# Side-chain changes in a minibinder against a LytTR-type domain

The target is an HTH LytTR-type domain-containing protein from Cytophagales, and the sequence used may represent a single domain of it.

Target sequence: MIKINYPQSNEILFLRGDINYTEFHLVDGKKVVSSFTLLRHQEKLGGFIRVSKNHLVNPEYVEEMELFGVYASLKMANGNLLKISRRRINYVKNSISIIK

The site comprises the target's N-terminal loop, a strand running from Lys31 to Ser34, and the following loop with Ser35 and Phe36. Nearby target residues, including Asp18, Tyr21, Glu23 and Phe24, extend this surface. The binder is a 94-residue miniprotein that faces the site with two helices, a short strand and their connecting loops.

Starting sequence: SKLEKRREELAEELTKIAKSAGLEILFAEEYPSAIAETIHYIKNAKIVIKELKEKIKNAKSKKERKKYIRLLKLAIKVLPELIKLLKEEIKEAQ

In silico complex, binder last:
Amino acid sequence: MIKINYPQSNEILFLRGDINYTEFHLVDGKKVVSSFTLLRHQEKLGGFIRVSKNHLVNPEYVEEMELFGVYASLKMANGNLLKISRRRINYVKNSISIIK
Amino acid sequence: SKLEKRREELAEELTKIAKSAGLEILFAEEYPSAIAETIHYIKNAKIVIKELKEKIKNAKSKKERKKYIRLLKLAIKVLPELIKLLKEEIKEAQ
Repeated sequence: MIKINYPQSNEILFLRGDINYTEFHLVDGKKVVSSFTLLRHQEKLGGFIRVSKNHLVNPEYVEEMELFGVYASLKMANGNLLKISRRRINYVKNSISIIK
Repeated sequence: SKLEKRREELAEELTKIAKSAGLEILFAEEYPSAIAETIHYIKNAKIVIKELKEKIKNAKSKKERKKYIRLLKLAIKVLPELIKLLKEEIKEAQ
């Protein structure tokens, strides 16, 4: 059986996916792909923040939260801008201010 | 077993294809059954195919594009082999 180690938390910028698959976006620019759901990985990755149905972020790599009217996004250390779902904006804002 | 050996061969082939494209596949340490394991490998193959198609669209040079097309052709051939294996595993379980 070919196996890889689960990425360590400090190697992960964010995860993207849905109920069918997950992509780990690593700090070195590489991707790890998983046939398991984002929810399942969220259950394993303590301290990561679910910002939408499609994104789970490592708060250590969040540079800032950008607000525009009723919309918000997170700017990640690699320059990616990840949209926060409207109903999660306050949760994410509070989670980031506590951790940082 | 013969089916287990074939499953490992196909997973290894898929992993080599993915790594050549800068992708890593996350495998579980253990799957509930041989059938479940093969279903996950089929899902992994489909993900790799999707990622390769995107890399072809975004390729920065003809050399890179040709590499990804070659890898895509290989990954497309792995998928039916996994499906054939799944059918054999289902038959053996009956």

All structures and all shifts in binding described here come from computation, not measurement. Each design is compared with the template, the best design up to that point, which is initially the starting sequence. Changes always refer to binder residues.

(1) Together, Glu12→Gln and Tyr31→Arg are predicted to make the binder stick to the target far less tightly. In the template, Glu12 on the first helix rests against target Ile2, and Tyr31 in a loop meets target Phe36. The variant cannot be placed reliably on the target, so its contacts are unknown and neither change can be singled out.

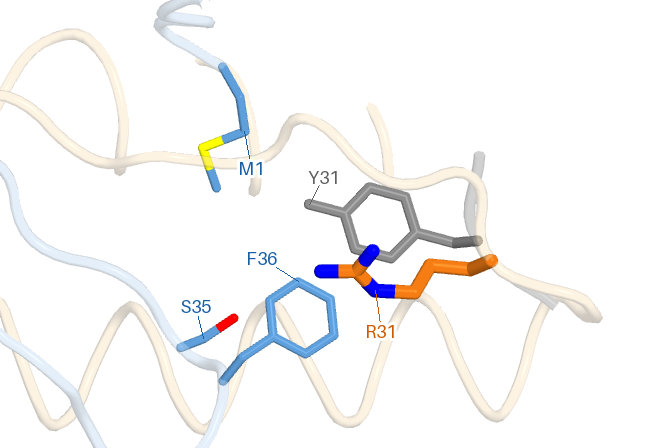
Tyr31→Arg near target Met1, Ser35 and Phe36, with the old side chain in gray, the new one in orange and target residues in blue. Here and below, any dashes link polar atoms that lie close in one sampled model; the text counts only contacts that most of the models share.

(2) According to the prediction, Phe27→Asp with Lys43→Ser makes the binder much worse at holding the target. Phe27 originally lies against target Ile2, and Lys43 against target Ser35. Both replacements are smaller and plausibly remove packing surface, but the model gives no dependable arrangement of the complex to confirm this.

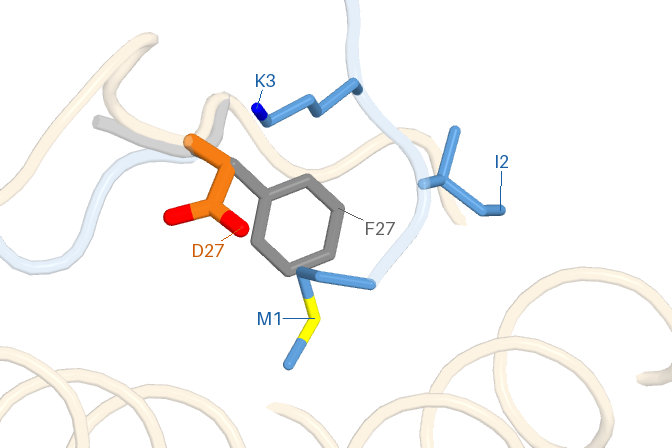
Phe27→Asp beside target Met1, Ile2 and Lys3.

(3) The computed outcome of Ile25→Val with Leu26→Glu is a strongly destabilized complex. In the template's strand, Ile25 contacts target Val33, while Leu26 pairs with that residue's backbone and sits among target Tyr6, Phe24 and Ser34. Burying a carboxylate there would probably be costly, although the changes are not separated and the variant's binding mode is uncertain.

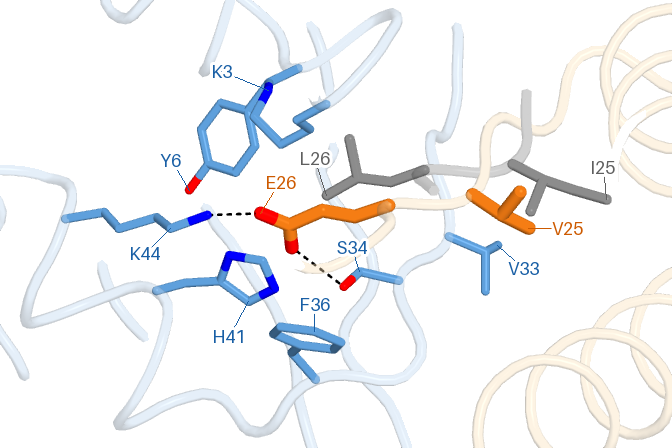
Leu26→Glu and Ile25→Val, with target residues including Tyr6, Val33 and Ser34.

(4) The variant carrying Gly22→Asn and Glu51→Ile is predicted to bind better than the template. Loop position 22 only grazes target Lys31 in either form. On the second helix, Glu51 forms a salt bridge with target Lys31 but also lies near the like-charged target Glu23, whereas Ile51 lightly touches target Glu23 and Val33. Relief of repulsion may outweigh the loss of both the bridge and a backbone hydrogen bond from binder Glu29 to target Lys3. Both changes are carried forward.

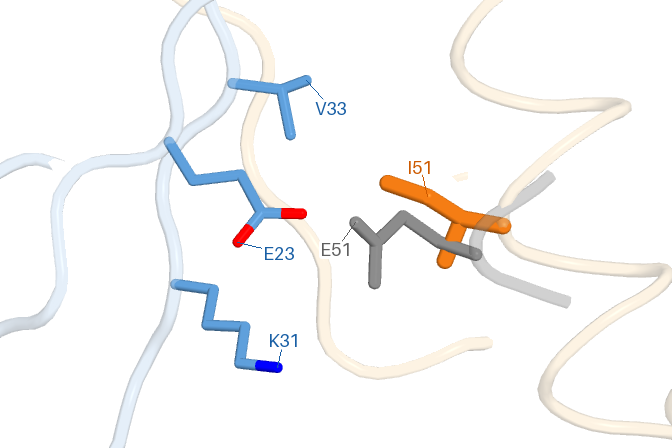
Glu51→Ile near target Glu23, Lys31 and Val33.

(5) Put simply, His40→Asp is expected to make the binder stick more tightly. This second-helix position keeps its hydrogen bond to target Ser35 and gives up contact with target Phe36, while binder Ile47 gains contact with that serine. A compact hydrogen-bond acceptor may let the helix settle better against the target loop. Asp40 joins the template.

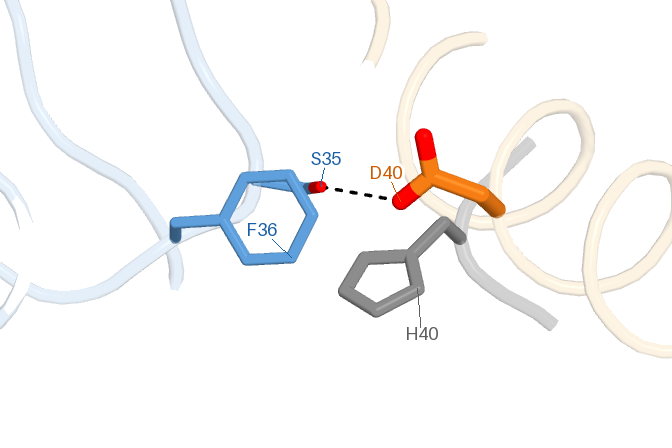
His40→Asp beside target Ser35 and Phe36.

(6) In the prediction, Leu26→Val with Ile51→Val leaves the binder far worse at holding the target. Val26 retains the backbone pairing and contact with target Ser34, but no longer reaches target Ile4, Tyr6 or Phe24. Val51 loses target Tyr21 and only brushes Val33, and binder Ala11 and Glu24 lose contacts with the N-terminal loop. An underfilled hydrophobic patch at position 26 is a likely contributor.

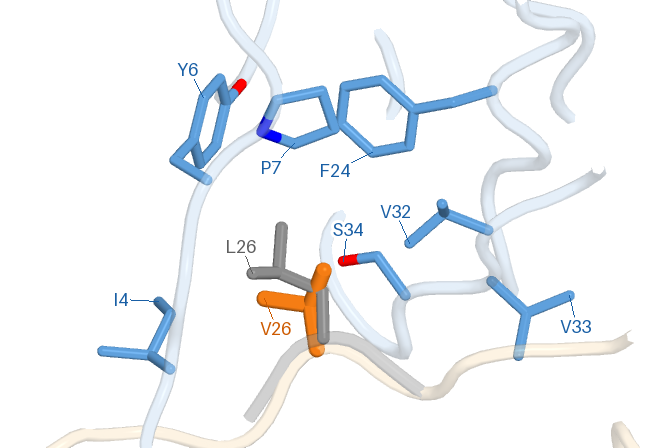
Leu26→Val among target residues including Ile4, Tyr6, Phe24 and Ser34.

(7) Ala28→Gln leaves the modelled stability of the complex essentially unchanged. Either side chain at this loop position lies against target Phe36, so the added amide appears to offer little. The template keeps alanine.

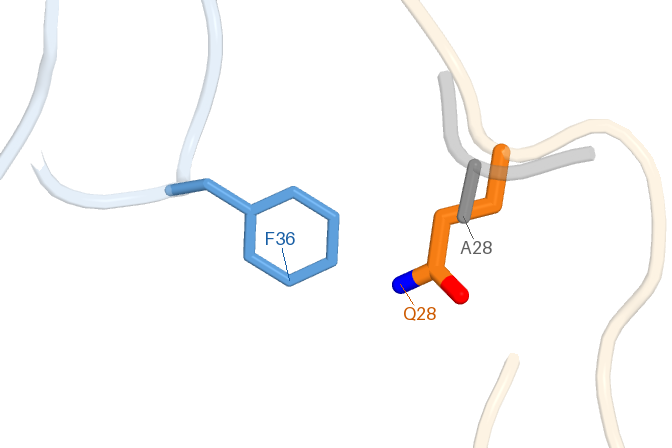
Ala28→Gln next to target Phe36.

(8) The variant with Glu8→Asp and Leu23→Met is judged about equivalent in predicted binding. Shortening position 8 on the first helix removes a marginal contact with target Met1. Met23 touches target Lys31 and Val33 more loosely than leucine does, and binder Glu24 loses contact with target Val32. Neither change is retained.

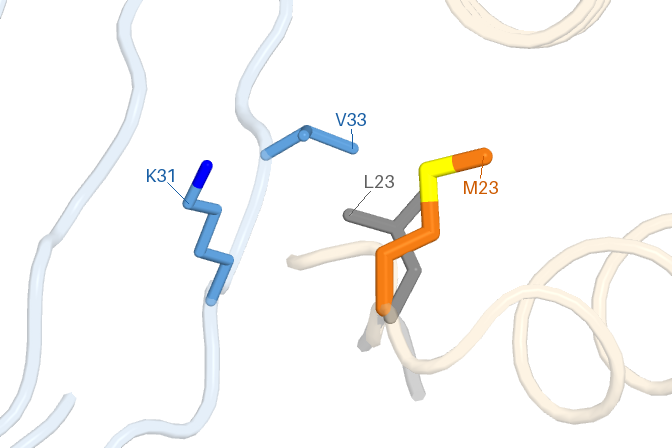
Leu23→Met near target Lys31 and Val33.

(9) With Glu24→Tyr, the binder is expected to stick much as before. The side chain exchanges target Ile4 for Lys30 and stays against Val32, while the backbone hydrogen bonds to target Lys31 and Val33 persist. This strand position seems to work mainly through its backbone, and Glu24 stays.

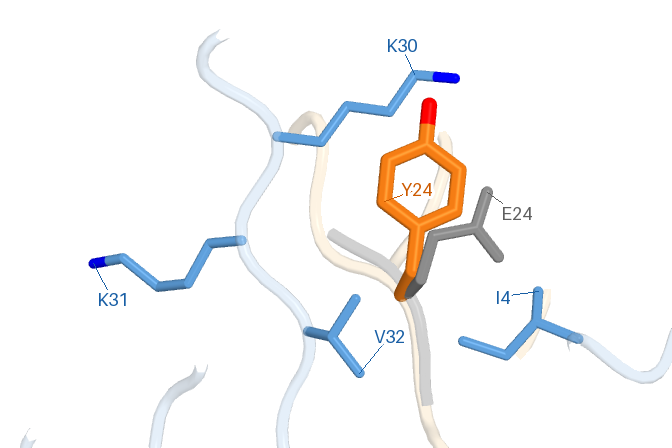
Glu24→Tyr with target Ile4, Lys30, Lys31 and Val32.

(10) According to the prediction, Leu23→Trp with Phe27→Tyr makes the binder better at holding the target. Leu23 contacts target Lys31 and Val33, and the broader indole also covers target Glu23 and Val32. Tyr27 adds target Met1 to an existing contact with Lys3, although binder Lys43 leaves target Ser35. Wider packing from the loops flanking the binder's strand may explain the gain. Both changes enter the template.

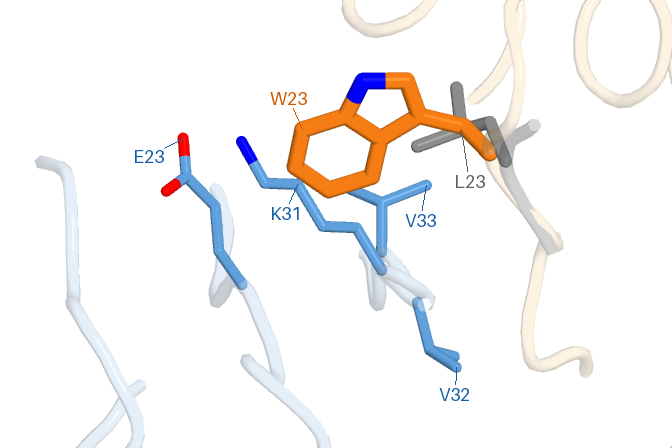
Leu23→Trp with target Glu23, Lys31, Val32 and Val33.

(11) The predicted outcome of Glu8→Lys with Trp23→Leu is a less stable complex. Position 8 remains at the fringe of target Met1, whereas Leu23 keeps only target Lys31 among the tryptophan's partners. Binder Ala28 also loses target Phe36, and binder Glu54 approaches the like-charged target Glu23. Removal of the ring is the likelier cause, though the charge reversal may contribute.

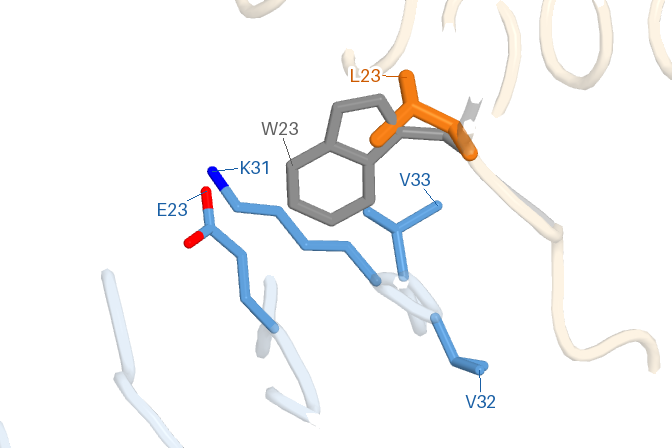
Trp23→Leu beside target Glu23, Lys31, Val32 and Val33.

(12) The Asn44→Thr variant is comparable to the template in computed binding. Both residues, on the second helix, only skim target Ser35. Binder Lys43 gains hydrogen bonds to the backbone of target Asn20 and Ser35, while binder Ile47 loses target Val33, and these shifts may cancel. The change is not kept.

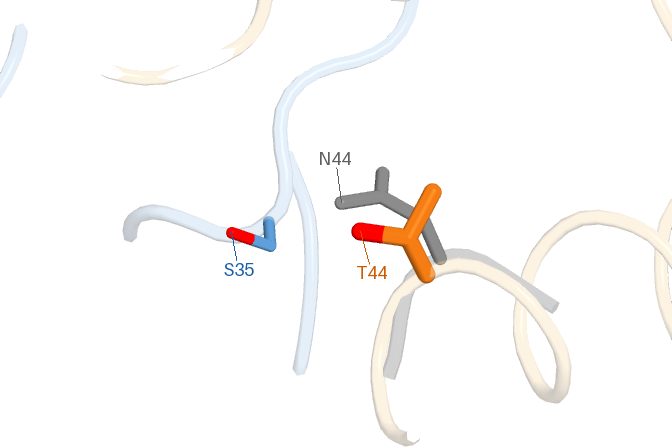
Asn44→Thr near target Ser35.

(13) Asp40→Glu is predicted to make the binder stick less tightly. Both acids hydrogen-bond to target Ser35, so the contacts do not explain the difference. The longer, more flexible glutamate may pay more to hold the same bond.

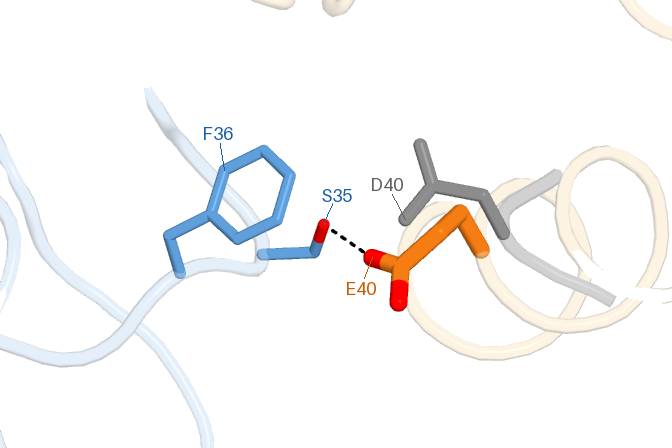
Asp40→Glu beside target Ser35 and Phe36.

(14) By the prediction, Leu26→Trp makes the binder no better or worse at holding the target. Trp26 preserves the backbone pairing and contacts with target Ile4 and Tyr6, trading target Phe24 and Ser34 for Phe36 and His41. The patch apparently accommodates a larger hydrophobic group without rewarding it, and leucine remains.

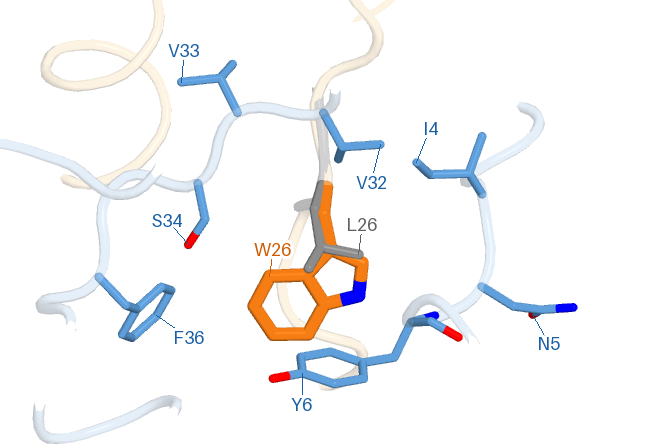
Leu26→Trp among target residues including Ile4, Tyr6, Val33 and Phe36.

(15) The modelled effect of Ala11→Val with Ile51→Val is to destabilize the complex. Position 11 on the first helix still meets target Met1, while position 51 moves from target Val33 to Tyr21. Binder Trp23 loses target Glu23 and Val32, and binder Glu24 also loses the latter. Looser packing along the target strand may be responsible, but either change could cause it.

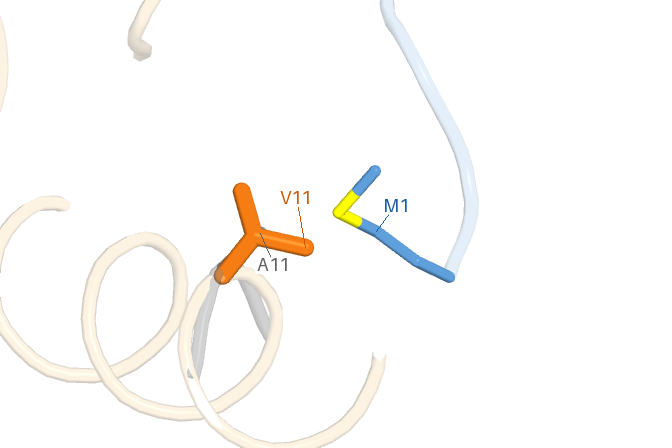
Ala11→Val next to target Met1.

(16) The variant combining Lys50→His and Ile51→Leu is judged similar to the template in predicted binding. His50 stays against target Tyr21 but lacks the lysine's salt bridge to target Asp18. Leu51 keeps target Val33 and adds Tyr21, which may compensate. Neither change is adopted.

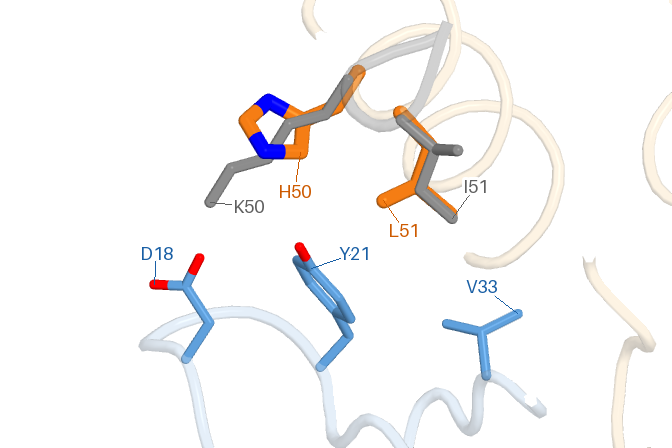
Lys50→His and Ile51→Leu with target Asp18, Tyr21 and Val33.

(17) Put simply, Trp23→Phe with Tyr27→Phe is expected to leave the binder sticking about as before. Phe23 retains target Lys31 and Val33 but not Glu23 or Val32, Phe27 retains target Lys3 but not Met1, and binder Ile51 gains target Tyr21. A smaller ring seems adequate at position 23, and the template is unchanged.

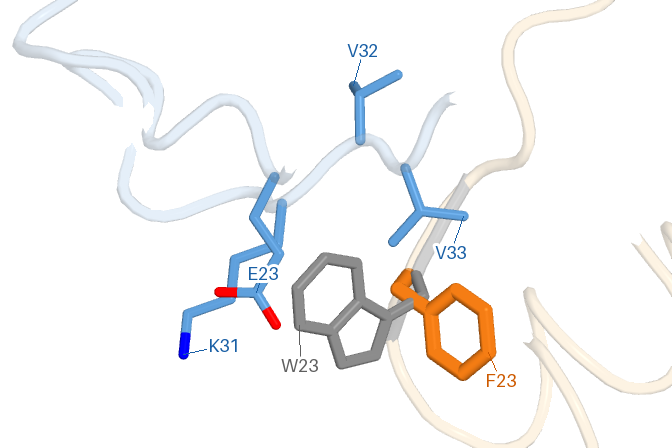
Trp23→Phe near target Glu23, Lys31, Val32 and Val33.

(18) According to the prediction, Tyr27→Phe alone makes the binder neither better nor worse at holding the target. Both rings contact target Met1 and Lys3, so the hydroxyl appears dispensable. This points to Trp23 as the main source of the gain in design 10. The template keeps Tyr27.

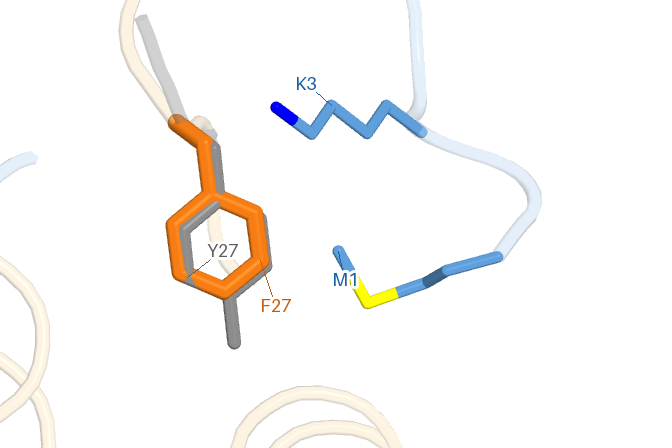
Tyr27→Phe beside target Met1 and Lys3.

The best design overall is design 10, which carries Gly22→Asn, Leu23→Trp, Phe27→Tyr, His40→Asp and Glu51→Ile. Its predicted binding is far better than that of the starting sequence, and its interface is modelled with confidence.

Final sequence: SKLEKRREELAEELTKIAKSANWEILYAEEYPSAIAETIDYIKNAKIVIKILKEKIKNAKSKKERKKYIRLLKLAIKVLPELIKLLKEEIKEAQ

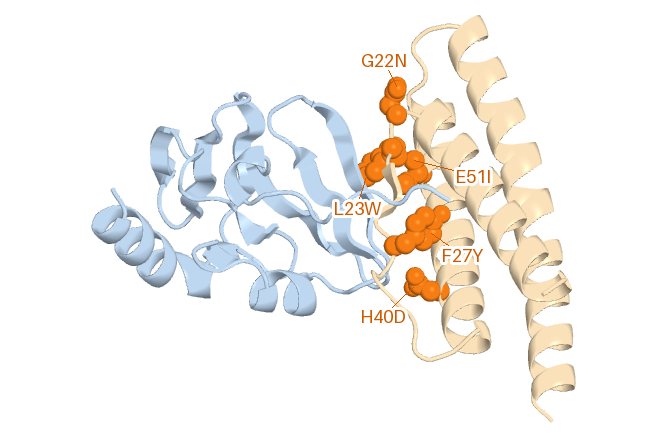
The final complex, with the target in pale blue, the binder in pale orange and side chains that differ from the start as orange spheres.

The predictions favor a binder whose strand, at positions 24 to 26, pairs with the backbone of target Lys31 and Val33. Position 26 is best served by a hydrophobic side chain that reaches target Ile4 and Tyr6, such as leucine or tryptophan. Aromatic rings are favored on either side, at position 23 over the target strand and at position 27 against the N-terminal loop. On the second helix, aspartate at position 40 suits target Ser35 better than histidine or glutamate, and isoleucine or leucine fits position 51 near target Tyr21 and Val33. Binder positions 24, 28 and 44 tolerate the replacements tried.

The remaining cautions rest on paired changes and are less certain. The predictions disfavor an acid at binder position 26 or 27, an acid at 51 beside target Glu23, valine at 26 or 51, and the joint replacement of Glu12 and Tyr31 by glutamine and arginine.